Target, the pentacotripeptide-repeat region of a PRORP domain-containing protein from Pentapetalae: MSAVKSVSSFRLASLLRCENDPSAAIKLFRNPDPEPTNPKKPFDYSLLCYDLIITKLGKSKMFDELDQVLLQLKTDTRIAPMEIIFCNVINFYGRGSLPSRALLLFDEMLQYRCEPTLKSVNSLLSALIKCGAFDKTREVLSSIE

Starting minibinder: MALSLMSFSPEEYEDILRHLRRAIRAFLDDDDDDDDDDDGGGSYEPADLYAILARAAMRLLRR

The two are predicted to dock like this:
């Protein structure tokens, strides 16, 4: 009985894994429990659910929806996301020719309760090079000298 | 801004420069440009990387 809530987050992850249409996936993510036992209690998203939807949106280049999910993650203080999630999003921005969004996300990682390491710096540099943002690449290189 | 708060050991700094060189080389898509020394020099100067970056920028503009 009381395990239904954790099972619901697990079920959302399972449903997201099976959903191949990213537009349907984001609709499911936004309304994961249409018949809630307590309609006033917010849904407790797991980190896995965030990672699944972020990956689907990034691969599909649905960057406005991705940024809305990231904003939700930023305010969800229950979650301290792993650095790899941001490295992946920075990579999606690079492949999408959005170098300014990649830089902004890198600068905001601490606000998500995630401390950037060398791994994030290298992901940022790779993303900037990939989309030909060489002025921004020079700025980053100068900052580490 | 977050980058300015980070501190890198000399070893980490060299790893970043090595990574950057590889990324620029991959962007240039130059399969026969394997003439970096096998001597294990290891150390990269920023001026060398700025020159490689300028070459990449010139190739981008010619497209």
């Amino acid at each position: 009985m009381s395990a239904v809530k954790s099972v619901s987050s697990f079920r959302l992850a399972s449903l997201l894994r099976c959903e191949n249409d990213p537009s349907a996936a984001i609709k499911l993510f936004r309304n994961p429990d249409p018949e809630p036992t307590n309609p006033k209690k917010p849904f407790d998203y797991s980190l896995l659910c965030y990672d699944l939807i972020i990956t689907k949106l990034g691969k599909s280049k649905m960057f406005d929806e991705l940024d809305q999910v990231l904003l939700q993650l930023k305010t969800d203080t229950r979650i301290a996301p792993m650095e790899i999630i941001f490295c992946n999003v920075i990579n999606f921005y690079g492949r999408g020719s959005l170098p300014s969004r990649a830089l902004l996300l890198f600068d905001e990682m601490l606000q998500y309760r995630c401390e950037p390491t060398l791994k994030s710096v290298n992901s940022l540099l790779s993303a900037l090079i990939k989309c030909g943002a060489f002025d921004k690449t020079r700025e980053v290189l100068s900052s580490i000298e | 801004m977050a980058l300015s708060l980070m501190s890198f050991s000399p070893e980490e700094y060299e790893d970043i420069l090595r990574h950057l060189r590889r990324a620029i080389r991959a962007f240039l898509d130059d399969d026969d440009d394997d003439d970096d020394d096998d001597d294990g020099g290891g150390s990269y100067e920023p001026a060398d990387l700025y020159a490689i970056l300028a070459r990449a920028a010139m190739r981008l503009l010619r497209r």

The site is a mostly helical surface of the target running from Phe106 to Glu145, which the binder covers with an N-terminal loop and two helices. Residues numbered above 100 belong to the target, and the rest to the 63-residue binder. All structures and binding changes here are computed, and none has been checked by experiment. Each step mutates the parent sequence, the best design so far.

Problem 1. What do M1S, A2M and L20A do to the starting design?

Solution. They are predicted to be beneficial and enter the parent sequence. Met2 keeps alanine's contacts with the target's Phe106 and Asp107 and also reaches Leu110 and Pro116, while Ser1 only grazes Asp107. In helix 1, Ala20 gives up most of leucine's packing against Leu125, Ile129 and Leu141. Methionine's longer nonpolar reach is a plausible source of the gain, though no mutation is tested alone.

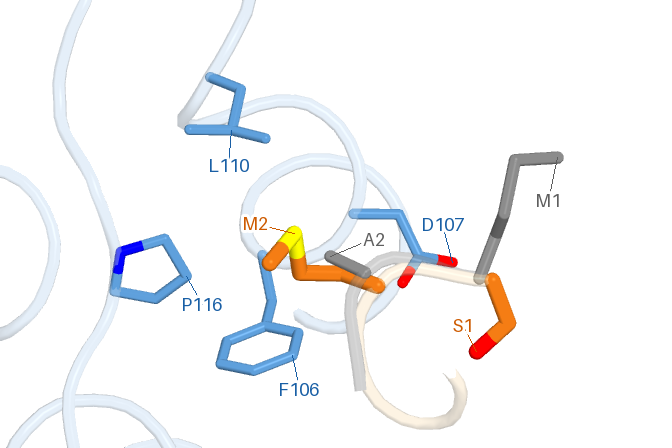
A2M and M1S beside Phe106, Asp107, Leu110 and Pro116, with old side chains gray, new ones orange and target residues blue. Each close-up shows one of several predicted models, with close polar atoms joined by dashes; a bond that most other predictions lack is treated as absent in the text.

Problem 2. How do S1E, L49F and A56Q fare?

Solution. Computed binding goes down. Glu1 remains marginal, but in helix 2, Phe49 loses leucine's contact with Leu141 and Gln56 loses alanine's with Phe134. The binder's Tyr50 also leaves Arg138 and Leu141, suggesting that the larger side chains unseat this helix.

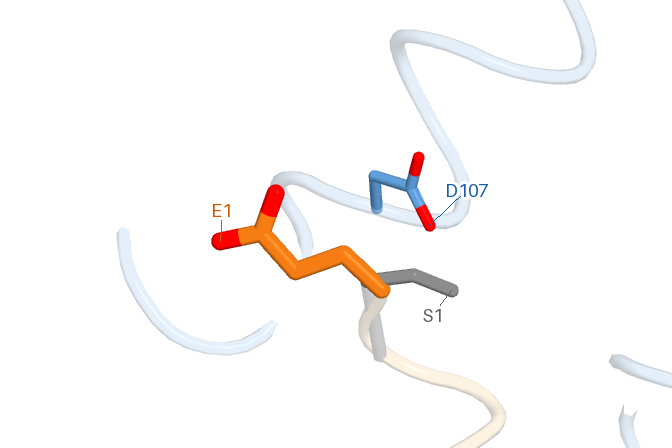
S1E near the target's Asp107.

Problem 3. What follows from L3M, D15H and Y50R?

Solution. The set is expected to hurt. Met3 trades Ser143 for Val121 and Ile144, and His15 gains a hydrogen bond to Asn122. Arg50, however, loses tyrosine's packing on Arg138 and Leu141 and its hydrogen bonds to Ser142 and Glu145, which may outweigh the gains.

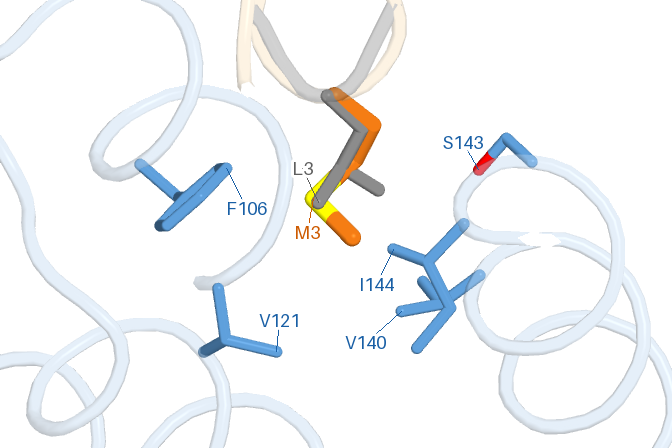
L3M among Phe106, Val121, Val140, Ser143 and Ile144.

Problem 4. What is the effect of Y13K with P46A?

Solution. The pair is predicted to be neutral, so the parent sequence stays. In helix 1, Lys13 only brushes Ile144 and Glu145, where tyrosine packs, and residue 46 remains at the fringe of Glu145. The tyrosine ring appears dispensable.

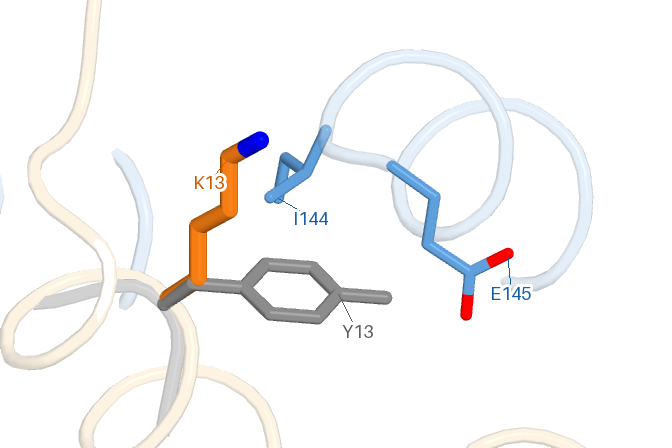
Y13K beside Ile144 and Glu145.

Problem 5. What if P46A accompanies I52E?

Solution. This pair is computed to be favorable and joins the parent sequence. Isoleucine 52 has no lasting target contact, whereas Glu52 forms a salt bridge with Arg138. Helix 2 shifts, bringing Glu45 and Ala46 onto Phe134 and taking Tyr50 off Arg138. Since P46A brings no gain in step 4, the charge pairing is the likelier cause, though the mutations may cooperate.

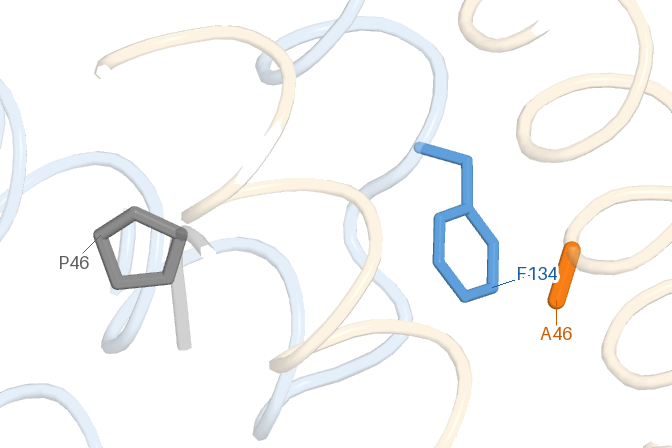
P46A beside Phe134, with the old binder laid onto the new pose.

Problem 6. How does the design respond to L3F and Y13R?

Solution. They are predicted to be deleterious. Phe3 keeps leucine's contacts with Phe106, Val140, Ser143 and Ile144 and adds Val121, while Arg13 keeps Ile144 but loses Glu145. The ring may crowd its niche, but the contacts do not settle the cause.

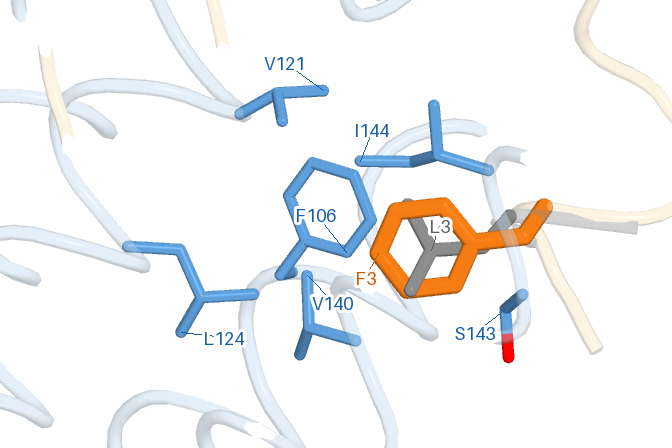
L3F among Phe106, Val121, Val140, Ser143 and Ile144.

Problem 7. What comes of H19W and L53A?

Solution. Computed binding goes down sharply. In helix 1, His19 hydrogen-bonds to Ser126 and the backbone of Asn122, whereas tryptophan merely rests against Asn122. Ala53 touches Phe134 in place of Leu141. Losing polar anchoring on one helix and nonpolar bulk on the other could explain the large drop.

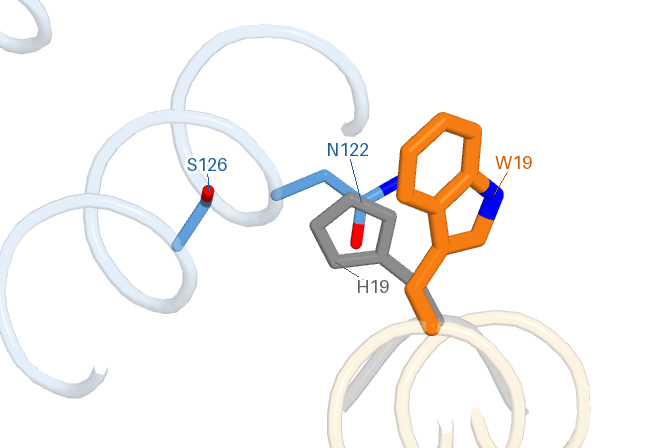
H19W beside Asn122 and Ser126.

Problem 8. Do L3N and L49F change the prediction?

Solution. Yes, they are computed to be unfavorable. Asn3 keeps Phe106 and hydrogen-bonds to Ser143 but loses Val140 and Ile144. Phe49 retains leucine's contacts with Thr137 and Arg138 and adds Phe134. Burying a polar amide may be costly, although L49F also features in the decline at step 2.

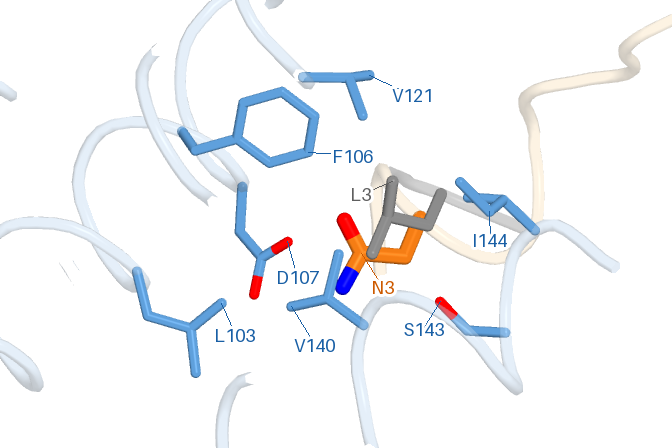
L3N with Phe106, Val140, Ser143 and Ile144 among the surrounding residues.

Problem 9. What do Y13K, F27Y and G42K do together?

Solution. They are predicted to be neutral and are not kept. Lys13 again loosens from Ile144 and Glu145. In helix 1, Tyr27 keeps phenylalanine's contacts with Ile129, Gly132 and Phe134 but loses Lys130. Unlike glycine, Lys42 packs against Phe134 and hydrogen-bonds to the Gly132 backbone, with no net benefit.

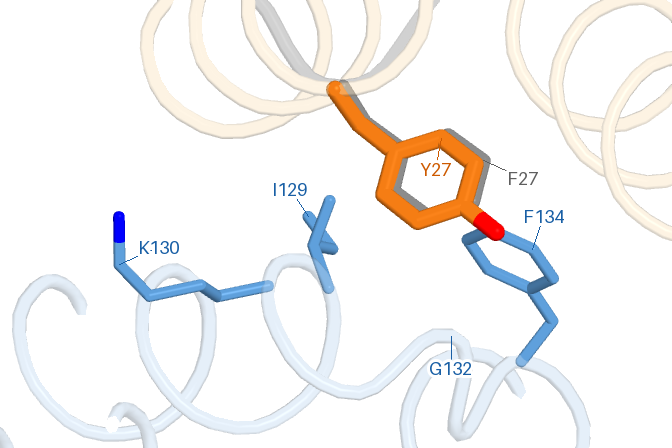
F27Y beside Ile129, Lys130, Gly132 and Phe134.

Problem 10. What happens with L3G and I16V?

Solution. Computed binding holds about level, and the parent sequence stands. Gly3 loses most of leucine's packing, but the binder's Ser4 gains a backbone hydrogen bond with Ser143. In helix 1, Val16 keeps Leu118 and Ile144 and adds Val121. These gains may compensate, so Leu3 is not indispensable.

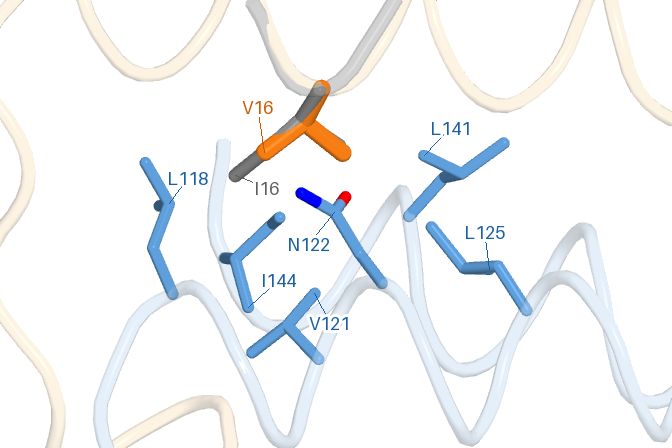
I16V among Leu118, Val121, Leu125 and Ile144.

Problem 11. How do F8L, F27Y and G42K compare with the parent sequence?

Solution. They are expected neither to help nor to hurt and are left behind. In the loop, Leu8 keeps Ile144 but loses Leu118 and Val121, while the binder's Leu3 and Ile16 move onto Val121, perhaps filling in. Tyr27 preserves all of phenylalanine's contacts, and Lys42 again reaches Gly132 and Phe134.

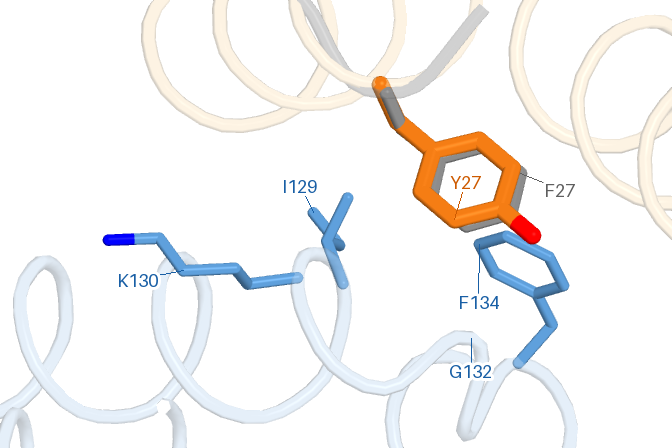
F27Y against Ile129, Lys130, Gly132 and Phe134.

Problem 12. What is the result of L49Y with L53M?

Solution. The pair is expected to hurt. Tyr49 leaves Thr137 and Arg138, Met53 moves from Leu141 to Phe134, and the binder's Glu45 and Ala46 lose Phe134. Helix 2 seems to need the right shapes here as well as nonpolar surface.

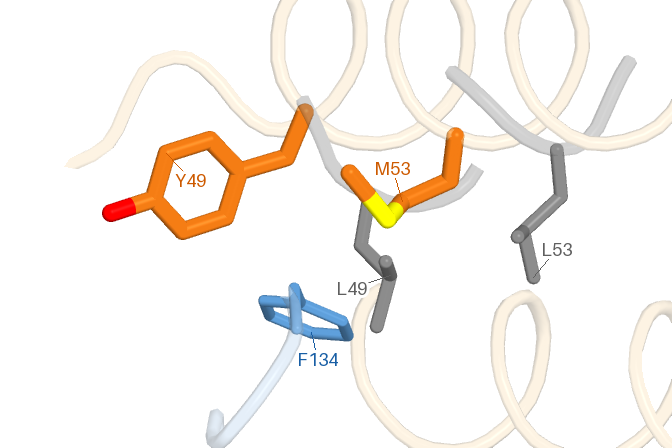
L49Y and L53M near Phe134, with the old binder laid onto the new pose.

Problem 13. How do L17I and I24M fare in helix 1?

Solution. They are computed to be unfavorable. Residue 17 only skims Leu141 either way, and Met24 keeps Ile129 while adding Phe134. The binder's Phe27 loses Gly132, but these small changes do not clearly explain the decline.

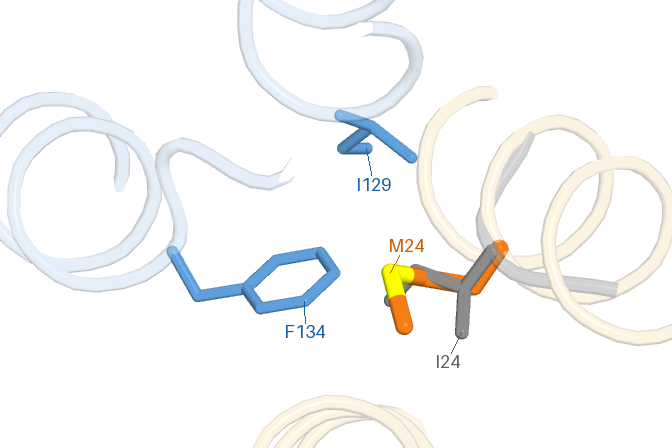
I24M beside Ile129 and Phe134.

Problem 14. What follows from E52M and L53K?

Solution. Computed binding goes down. Met52 cannot form the salt bridge with Arg138, and Lys53 lies against Phe134 rather than Leu141. Glu45 and Ala46 come off Phe134, so losing both the charge pair and the leucine probably displaces helix 2.

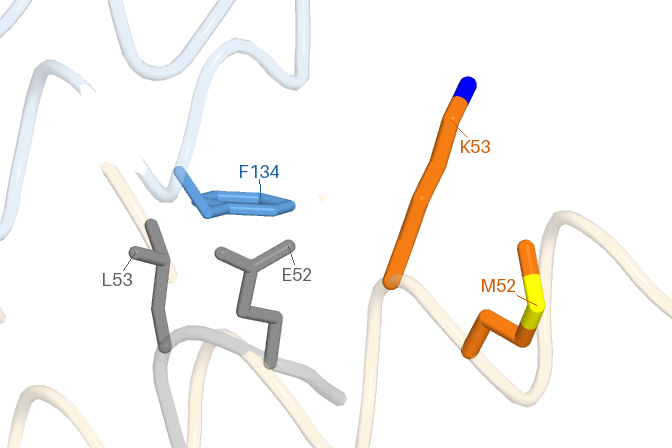
L53K and E52M near Phe134, with the old binder laid onto the new pose.

Problem 15. What do E12D, Y13K and F27Y change?

Solution. They are predicted to be neutral, leaving the parent sequence in place. Residue 12 stays peripheral to Leu118, Lys13 only grazes Ile144, and Tyr27 keeps its contacts except Lys130. The binder's Asp15 gains a hydrogen bond to Asn122 without evident benefit.

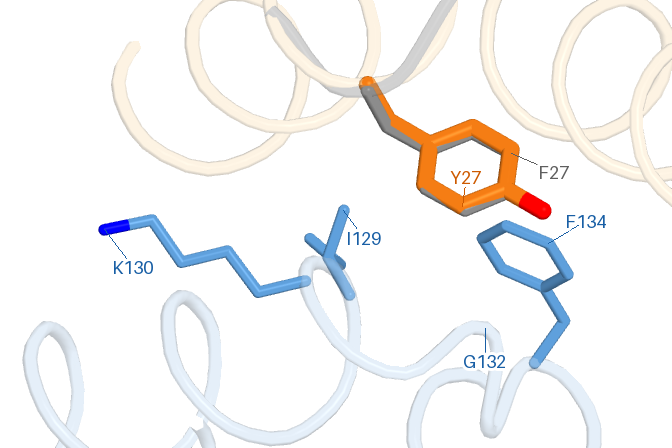
F27Y near Ile129, Lys130, Gly132 and Phe134.

Problem 16. What is the effect of L49I and L53Q?

Solution. They are predicted to be deleterious. Ile49 loses Thr137 and Arg138 despite matching leucine in size, and polar Gln53 trades Leu141 for Phe134. Glu45 and Ala46 again leave Phe134, consistent with the two leucines helping to position the helix.

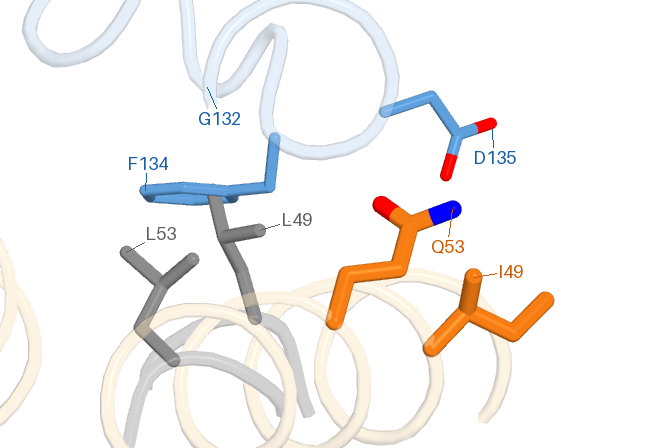
L49I and L53Q near Gly132, Phe134 and Asp135, with the old binder laid onto the new pose.

Problem 17. How does the design respond to L3D and A23K?

Solution. The pair is expected to hurt. Asp3 loses all steady contact, and the binder's Met2 slips off Pro116. In helix 1, Lys23 keeps alanine's contact with Ile129 and adds Ser126. A charge probably suits the nonpolar niche at position 3 less well than glycine does, though A23K may contribute.

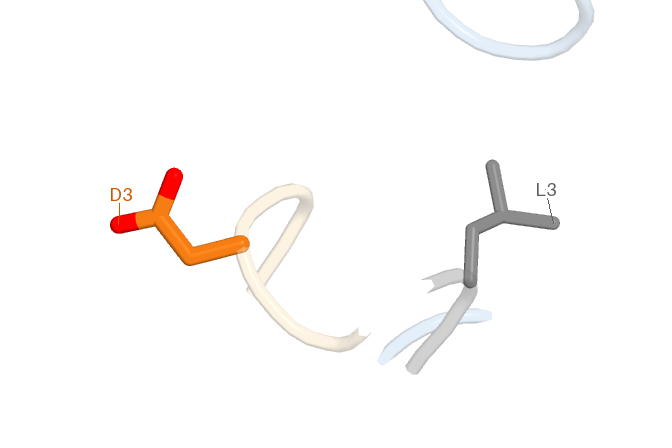
L3D, with the old binder laid onto the new pose and no target residue close enough to draw.

Problem 18. What comes of E45L, D48G and L49K?

Solution. Computed binding goes down. Position 45 loses Phe134, position 48 its slight touch on Arg138, and position 49 both Thr137 and Arg138. Glu52's salt bridge and Leu53's contact with Leu141 also disappear. Removing Glu45's possible repulsion with Asp135 apparently cannot offset the displacement of helix 2.

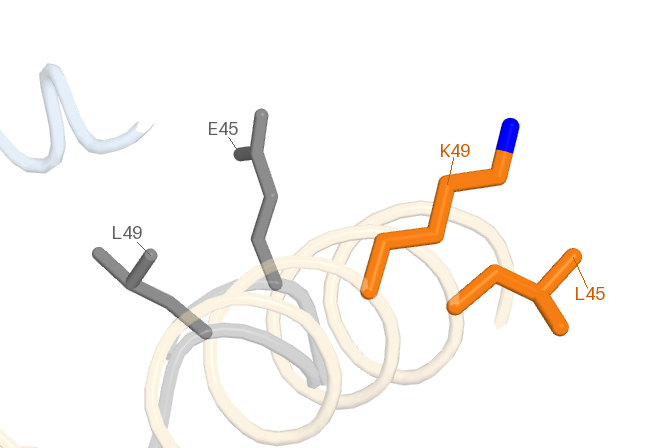
L49K and E45L, with the old binder laid onto the new pose and no target residue close enough to draw.

The best design overall comes from step 5 and carries M1S, A2M, L20A, P46A and I52E. It is predicted to bind far better than the starting design, with a confidently modelled interface.

Final sequence: SMLSLMSFSPEEYEDILRHARRAIRAFLDDDDDDDDDDDGGGSYEAADLYAELARAAMRLLRR

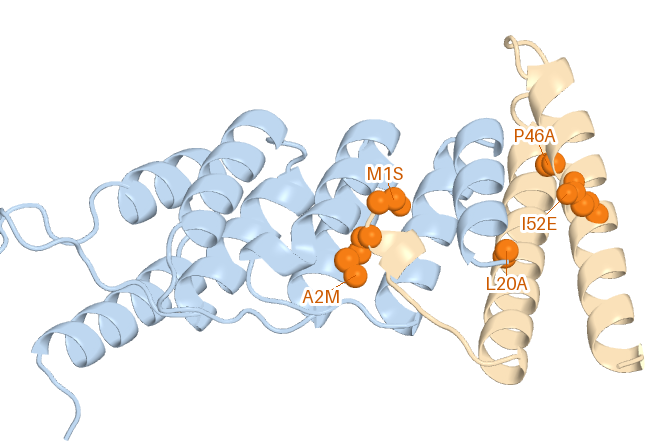
The final complex, with the target pale blue, the binder pale orange and side chains that differ from the start as orange spheres.

For this target, the predictions favor nonpolar packing supported by well-placed polar contacts, although every mutation is judged in combination. In the binder's loop they favor a long nonpolar residue at position 2, reaching Phe106, Leu110 and Pro116, with Met6 and Phe8 covering Val121. Position 3 suits leucine and tolerates glycine alongside I16V, whereas designs with methionine, phenylalanine, asparagine or aspartate there fare worse.

In helix 1 they favor histidine at 19 for hydrogen bonds to Asn122 and Ser126, a small aliphatic residue such as isoleucine or valine at 16 against Leu118 and Ile144, and an aromatic ring at 27 against Ile129 and Phe134. Position 20 can be alanine, and position 13 accepts lysine.

In helix 2 they favor an acidic residue at 52 facing Arg138, Ala46 against Phe134, and leucines at 49 and 53 against Thr137, Arg138 and Leu141. The changes to avoid are removing the salt bridge, giving up His19's hydrogen bonds and replacing either leucine, since every design that does so is predicted to bind less well.